Shaping a helical minibinder against PilZ

The site on the pilus assembly protein PilZ from Burkholderiales posed a mixed chemical problem. Aromatic and aliphatic side chains lay beside exposed backbone and an alanine-rich loop flanked by arginines, so a binder had to cover greasy surface while satisfying the polar groups around it.

The target sequence was: MSTPPAASTAPRPSVIQLAIKEKAALYAAYIPLFADGGMFIPTTRDYKLGDDVYVLLSLPEDLQRYPVAGKVAWVTPARAAANRTQGVGIRFPADDKSKALKTKIEQILGAHLGSERPTQTI

The starting design, a 64-residue minibinder with three helices, was: QSFIEGFEADMKEYIANGDLEGLRLDYRNLTEVLKSVDSPKNRRRLKRIRRKYRRAIEKLEASQ

Computed backbone of the complex, before any changes:
């Protein structure tokens, strides 16, 4: 009746720094299909659907860092189709800070939302 | 529209390779994505694709 050994998987909140320097990269990463918005994050870390992911996001020509407490809404594994990058798509929460971030991203992207590129992973 | 086409292209590749685990993962991905999509048209299209994934999974499972 001892406590089980820490499986060492008591996950610290994953904190990912994501610096998006160009509008084209932002367009490729942003997920307008989600009602609250979302982002694809390239990563080789092994996430599961529903995992919490904390992102410090930088936008083009903007020195601020935007914290996002997202949840994994889809997983692209390392062996995905050749035109897909390994990583995760997160959905934004419905809080006020994330809504403001969603609005800011959509303003940067402007008329390109929902245009010719389908998703991000490249 | 192209996001949804990405899932169909991936499905064809998984079927061609017999990749049951990839099909199961994308089925779960589609299920989770549907929790975040409000557009009725997009929801209908995503549900249709997810049903195709389910059929492909069942067919591969039956052949094992």
């Amino acid at each position: 009746m001892s406590t089980p050994p820490a499986a060492s998987t008591a996950p610290r909140p994953s904190v990912i720094q994501l610096a998006i320097k160009e509008k084209a990269a932002l367009y490729a990463a942003y997920i307008p299909l989600f009602a609250d918005g979302g982002m694809f994050i390239p990563t080789t870390r092994d996430y599961k659907l529903g995992d919490d992911v904390y992102v410090l996001l930088s936008l083009p020509e903007d020195l601020q860092r935007y914290p996002v407490a997202g949840k994994v809404a889809w997983v692209t594994p390392a062996r995905a189709a050749a035109n897909r990058t390994q990583g995760v798509g997160i959905r934004f929460p419905a809080d006020d800070k994330s809504k403001a971030l969603k609005t800011k991203i959509e303003q940067i992207l402007g008329a390109h939302l929902g245009s010719e590129r389908p998703t991000q992973t490249i | 529209q192209s996001f949804i086409e990405g899932f169909e292209a991936d499905m064809k590749e998984y079927i061609a390779n017999g990749d049951l685990e990839g099909l199961r993962l994308d089925y779960r991905n589609l299920t989770e994505v549907l929790k975040s999509v409000d557009s009725p048209k997009n929801r209908r299209r995503l549900k249709r694709i997810r049903r195709k994934y389910r059929r492909a999974i069942e067919k591969l499972e039956a052949s094992q």

All structures and changes in binding described here came from computation, not from measurement.

In the starting model, binder helix 2 ran across the target's strands, with N29 resting on W74 and hydrogen bonding to the V75 backbone. Binder F3, V33 and V37 lay against the hydrophobic patch formed by target L33, F34 and W74. Binder D10, D19 and E32 formed salt bridges with target R84, R79 and R91, respectively. This was the first working design.

V33->F, in helix 2, was predicted to bind far worse. The valine had rested against target F34, whereas the phenylalanine also reached I31, L33 and W74, and binder F3 lost its contact with W74. The larger ring probably crowded a space already shared with F3, so touching more of the target brought no benefit.

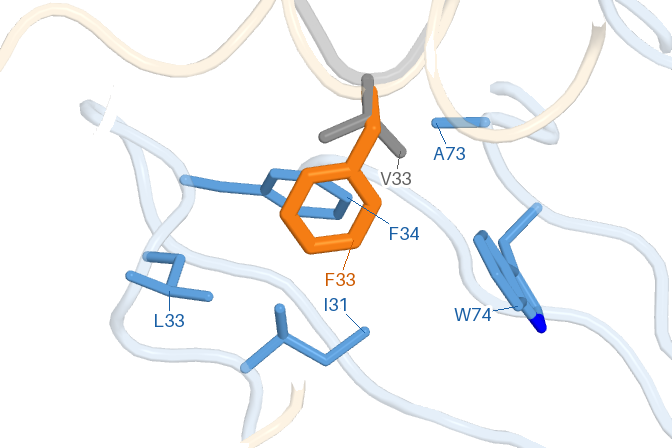
V33->F beside target I31, L33, F34, A73 and W74, with the old side chain in gray, the new one in orange and target residues in blue. Only one of the repeated predictions is pictured each time, with dashes for its possible hydrogen bonds; the text follows the consensus of the predictions, so the two can differ.

K47->R left predicted binding about the same and was not kept. Neither side chain at this helix 3 position made lasting contact with the target. Elsewhere, binder D10 met target A81 and binder D26 paired with target R84, without any net gain.

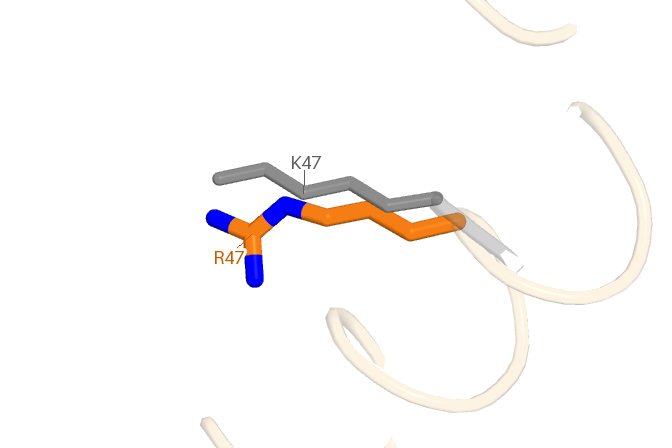
K47->R, with no target residue near enough to be drawn.

With D38->K/R55->K, the prediction hardly moved. Binder position 38, in the loop after helix 2, lay against target A35 with either charge, and position 55 in helix 3 stayed off the interface. Alanine offers no charged partner, which may be why the reversal was tolerated.

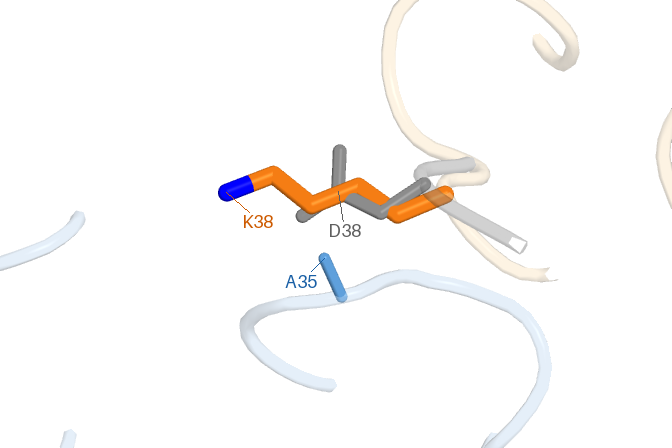
D38->K next to target A35.

G22->K/N29->W made a far poorer predicted binder. In helix 2, G22 had only grazed target R79, while N29 had lain on W74 and V75 and bonded to the V75 backbone. The variant could not be placed reliably on the target. Tryptophan may have been too bulky, or lysine unwelcome near an arginine, but the two effects could not be separated.

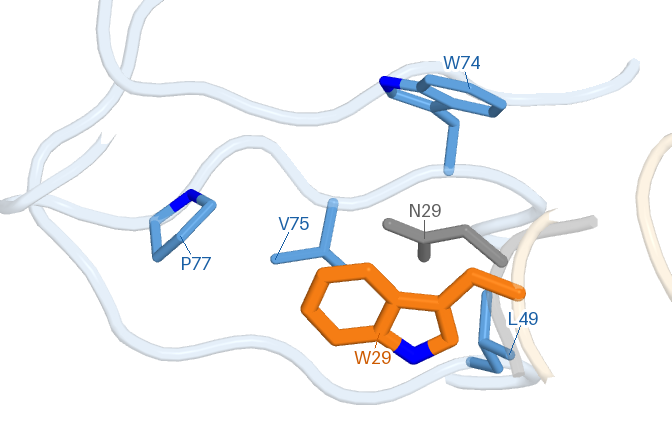
N29->W with target L49, W74, V75 and P77.

G6->E, in helix 1, made no real difference to predicted binding. Like the glycine, the glutamate only brushed target R84, and their opposite charges produced no salt bridge. Binder E13 gained a hydrogen bond to the target A82 backbone, but the working design stayed as it was.

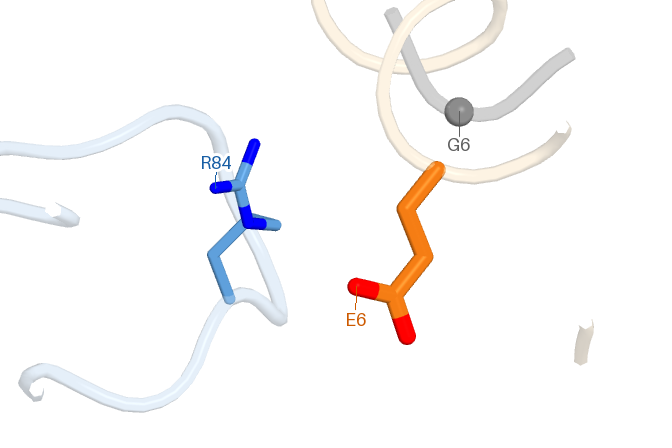
G6->E near target R84.

N29->D was predicted to bind far worse, and the model gave no dependable placement for the binder. Aspartate is nearly the same size as asparagine, but it is charged and lacks the amide NH2. That suggested the spot against target W74 and the V75 backbone needed a neutral hydrogen-bond donor.

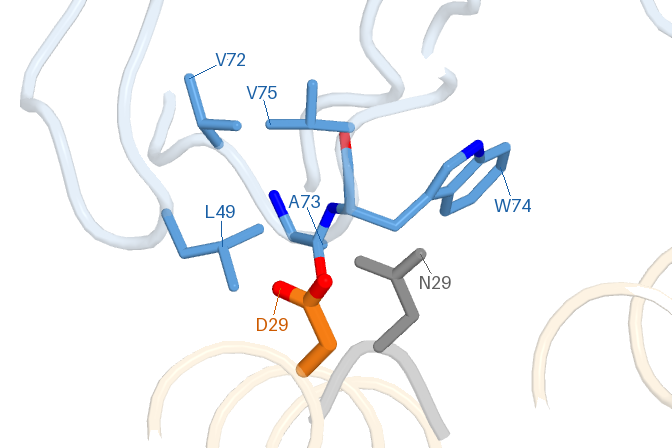
N29->D among target L49, V72, A73, W74 and V75.

D10->A gave a better predicted binder and became the working design. The helix 1 aspartate had formed a salt bridge with target R84; the alanine sat against A81 instead, and the binder shifted. Binder Y14 now lay on A81 and bonded to its backbone, and E13 bonded to the A82 backbone, while the bridge from binder D19 to target R79 was lost. A small side chain apparently let helix 1 settle against the alanine-rich loop, outweighing the lost charge pairs.

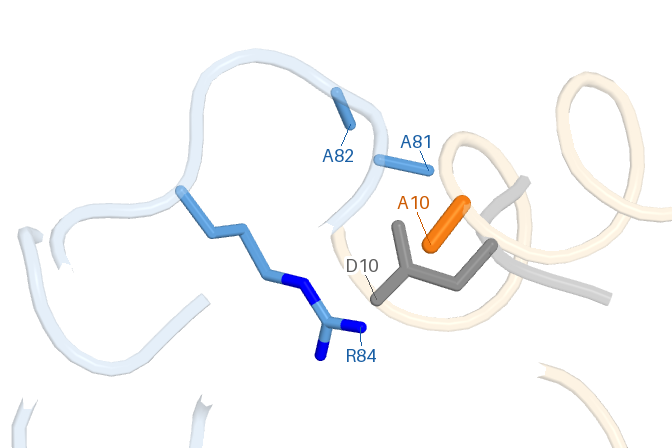
D10->A facing target A81, A82 and R84.

For Y14->F/L25->K, predicted binding was far worse. Binder Y14 in helix 1 had hydrogen bonded to both target R84 and the A81 backbone; phenylalanine stayed against A81 but, lacking the hydroxyl, made neither bond. In helix 2, L25 had covered target P77, which the lysine scarcely reached. Either loss could have contributed.

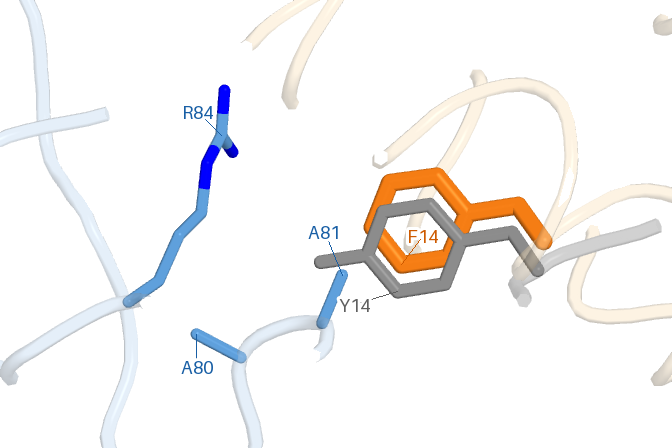
Y14->F beside target A80, A81 and R84.

Q1->H/E32->I was a poorer predicted binder. The binder's first residue had no stable contact in either form, and isoleucine at position 32 in helix 2 met target L49 and A73 just as the glutamate had. The contacts did not explain the decline, though a more hydrophobic side chain was evidently not enough to help this pair.

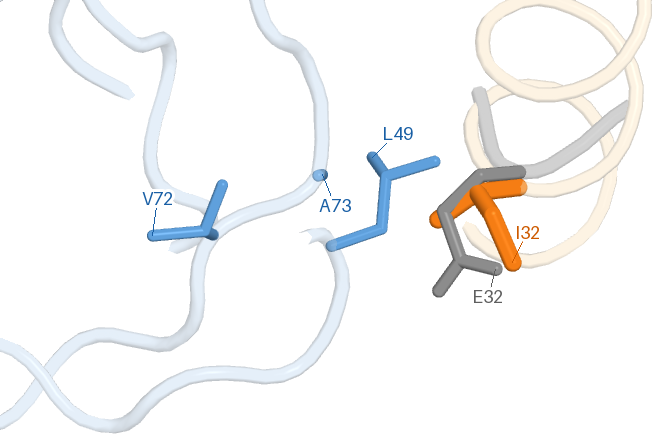
E32->I with target L49, V72 and A73.

Q1->P/G6->E was predicted to bind about as well as the working design and was not adopted. The proline at the binder's N-terminus stayed clear of the target. Glutamate brought position 6 just within reach of target R84, again without forming a salt bridge.

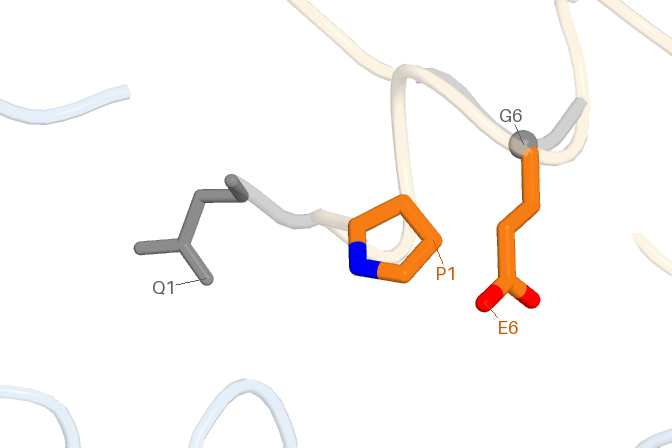
Q1->P/G6->E, with the old binder laid onto the new pose and no target residue close enough to draw.

G6->Q/M11->L was predicted to bind better, and both helix 1 edits were carried forward. Where glycine had made no lasting contact, glutamine lay against target R84. Position 11 had no stable target contact as methionine or leucine. The new contact may have helped, as may a firmer helix or binder core, but neither edit was tested alone.

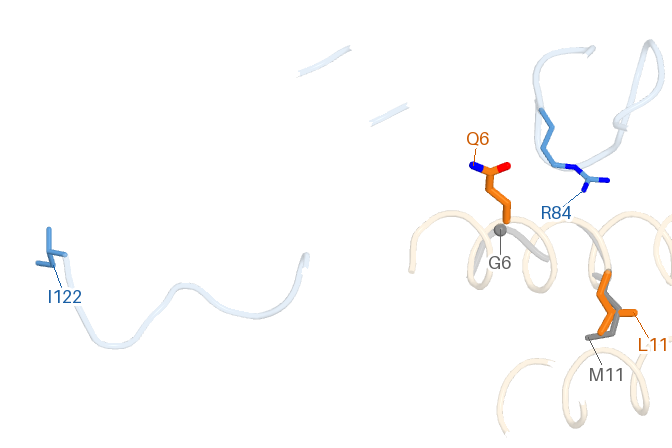
G6->Q/M11->L with target R84 and I122.

A10->L produced a far poorer predicted binder. The leucine kept the contact with target A81 and added R84, but binder Q6 lost R84, and E13 and Y14 lost their bonds to the target backbone. It probably propped helix 1 away from the loop. Since alanine had also outperformed aspartate, small size seemed to matter more here than hydrophobicity.

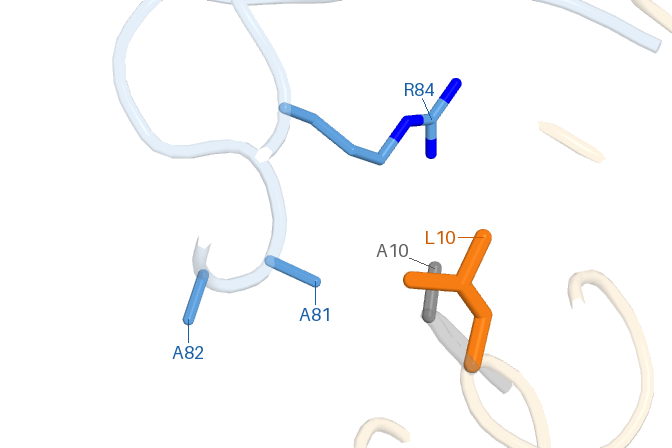
A10->L against target A81, A82 and R84.

Y14->F/R55->K was predicted to bind worse. Phenylalanine again touched target A81 without the tyrosine's hydrogen bonds, and binder Q6 and A10 lost their contacts with target R84 and A81, respectively. Position 55 remained away from the target, and its edit had appeared in a neutral variant earlier, so the missing hydroxyl was the likelier cause.

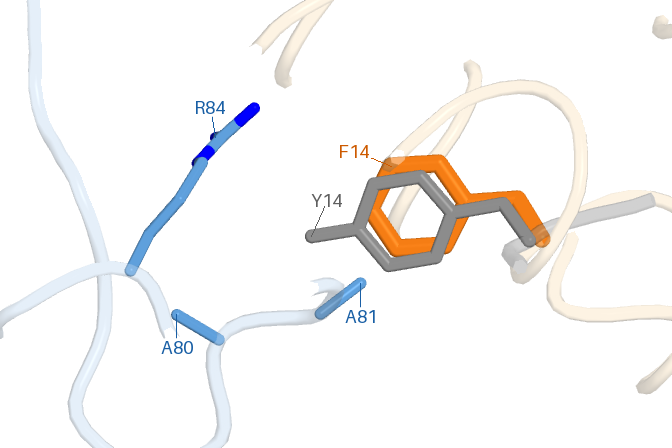
Y14->F alongside target A80, A81 and R84.

S36->E, at the end of helix 2, left the prediction essentially unchanged. The glutamate preserved the serine's contact with target F34 and its main-chain hydrogen bond to A35, and added a salt bridge with R91. That pairing may only have repaid the cost of stripping water from the charges. The edit was not kept.

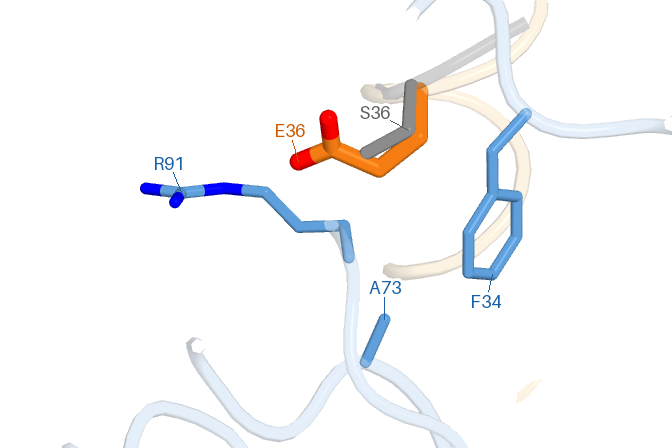
S36->E near target F34, A73 and R91.

A9->I was neither a better nor a poorer predicted binder, and it too was left out. The helix 1 alanine had just skimmed target A82, and isoleucine made fuller contact with it. There seemed to be room for bulk at this position, but little to gain from covering a single methyl group.

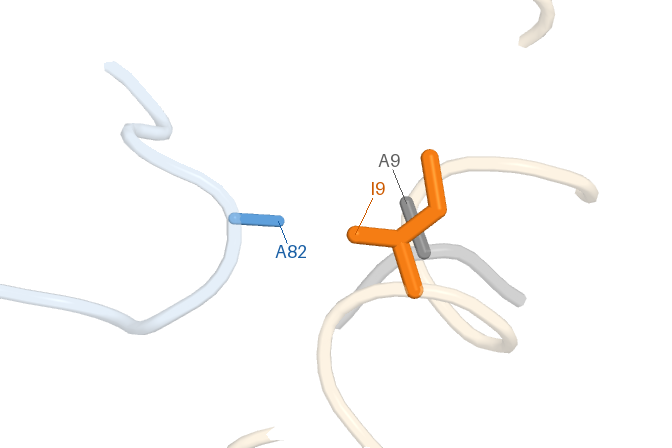
A9->I next to target A82.

N29->D, made on the current working design, was predicted to bind far worse. This time the aspartate stayed against target W74 with a hydrogen bond to the V75 backbone, and binder R28 reached target L49. However, binder Q6 and A10 lost their contacts with the alanine-rich loop and its R84, and Y14 lost its bond to that arginine. A partly buried charge may have disturbed the fit even though the local contacts looked intact.

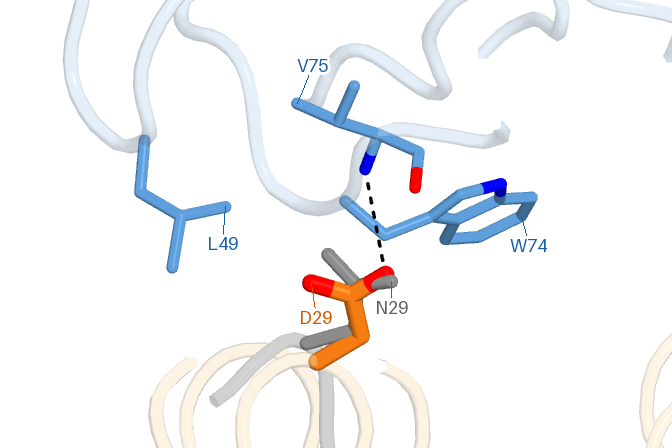
N29->D with target L49, W74 and V75.

Predicted binding held about level with V33->T, which was not adopted. The valine had touched target F34 and W74; threonine kept F34, gave up W74 and hydrogen bonded to the A73 backbone, while binder F3 reached target F40. Set beside the phenylalanine result, this suggested that a compact shape mattered more than strict hydrophobicity.

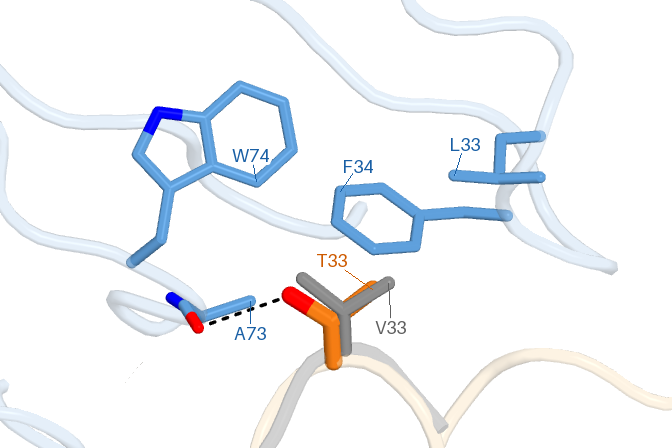
V33->T among target L33, F34, A73 and W74.

K47->R, made on the current working design, gave a better predicted binder and was kept. The arginine still made no lasting target contact, but in helix 1, binder F3 gained target F40 and binder F7 gained W74. The effect was presumably indirect, and the contacts did not show how it arose. The same edit had been neutral in the starting design, so its value appeared to depend on the surrounding sequence.

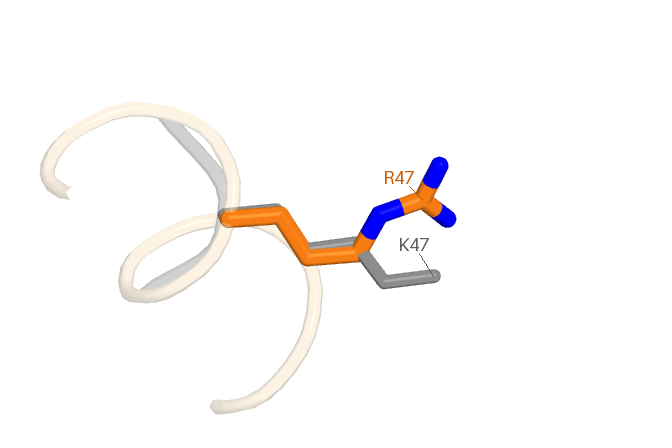
K47->R, with no target residue lying close enough to show.

L46->E was predicted to bind far worse, leaving the working design unchanged. The helix 3 leucine had rested on target L33, which the glutamate hardly touched. Binder F3 moved from target I31 and F40 to L33, and binder Q6 lost R84. A salt bridge from binder E32 to target R91 and a main-chain bond from binder D38 to target L33 did not compensate. A charge beside this hydrophobic patch probably unsettled its packing.

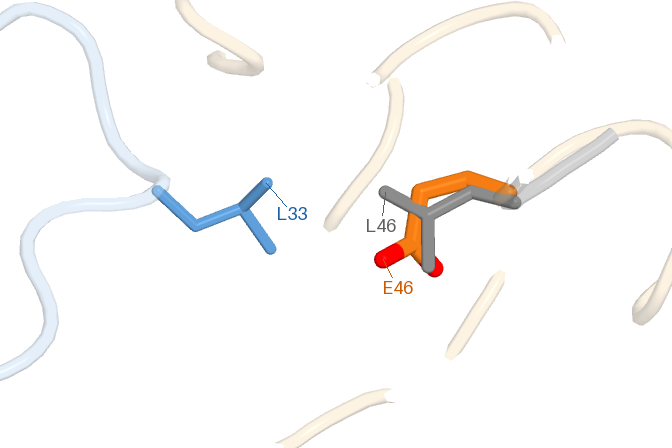
L46->E beside target L33.

The best design overall carried G6->Q/D10->A/M11->L/K47->R. It was predicted to bind far better than the start, with a confidently modelled interface.

Its sequence was: QSFIEQFEAALKEYIANGDLEGLRLDYRNLTEVLKSVDSPKNRRRLRRIRRKYRRAIEKLEASQ

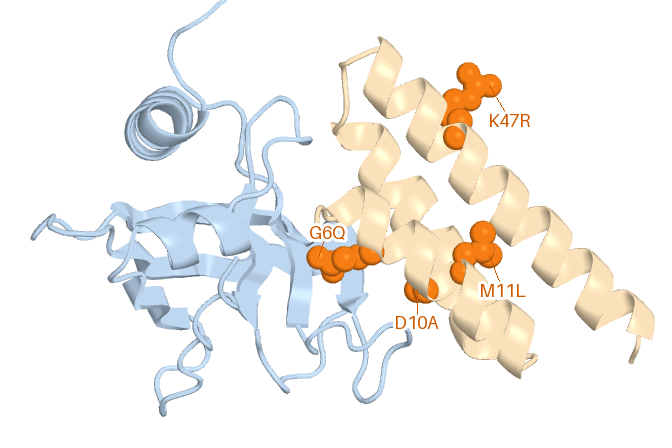
The whole final complex, with the target in pale blue, the binder in pale orange and the side chains that differ from the start as orange spheres.

The predictions favored a binder that covered the target's hydrophobic patch, I31, L33, F34, F40 and W74, without crowding it. Binder F3, I4, F7, V33, V37 and L46 did this job, with position 33 needing a compact side chain such as valine or threonine and position 46 preferring leucine to a charge. Beside them, position 29 did best as asparagine, a small neutral amide bonded to the target V75 backbone, while binder L25 covered target P77.

Along the target's alanine-rich loop, the models favored alanine at binder position 10 and, on the evidence of paired edits, tyrosine at 14. These accompanied hydrogen bonds from binder Y14 and E13 to the loop backbone, with binder Q6 and D26 also engaging target R84. The things to avoid were bulk at binder positions 10 and 33, acids at 10, 29 and 46, and loss of the Y14 hydroxyl. An extra salt bridge did not by itself improve predicted binding; this target seemed to reward a close fit to its backbone and hydrophobic surface.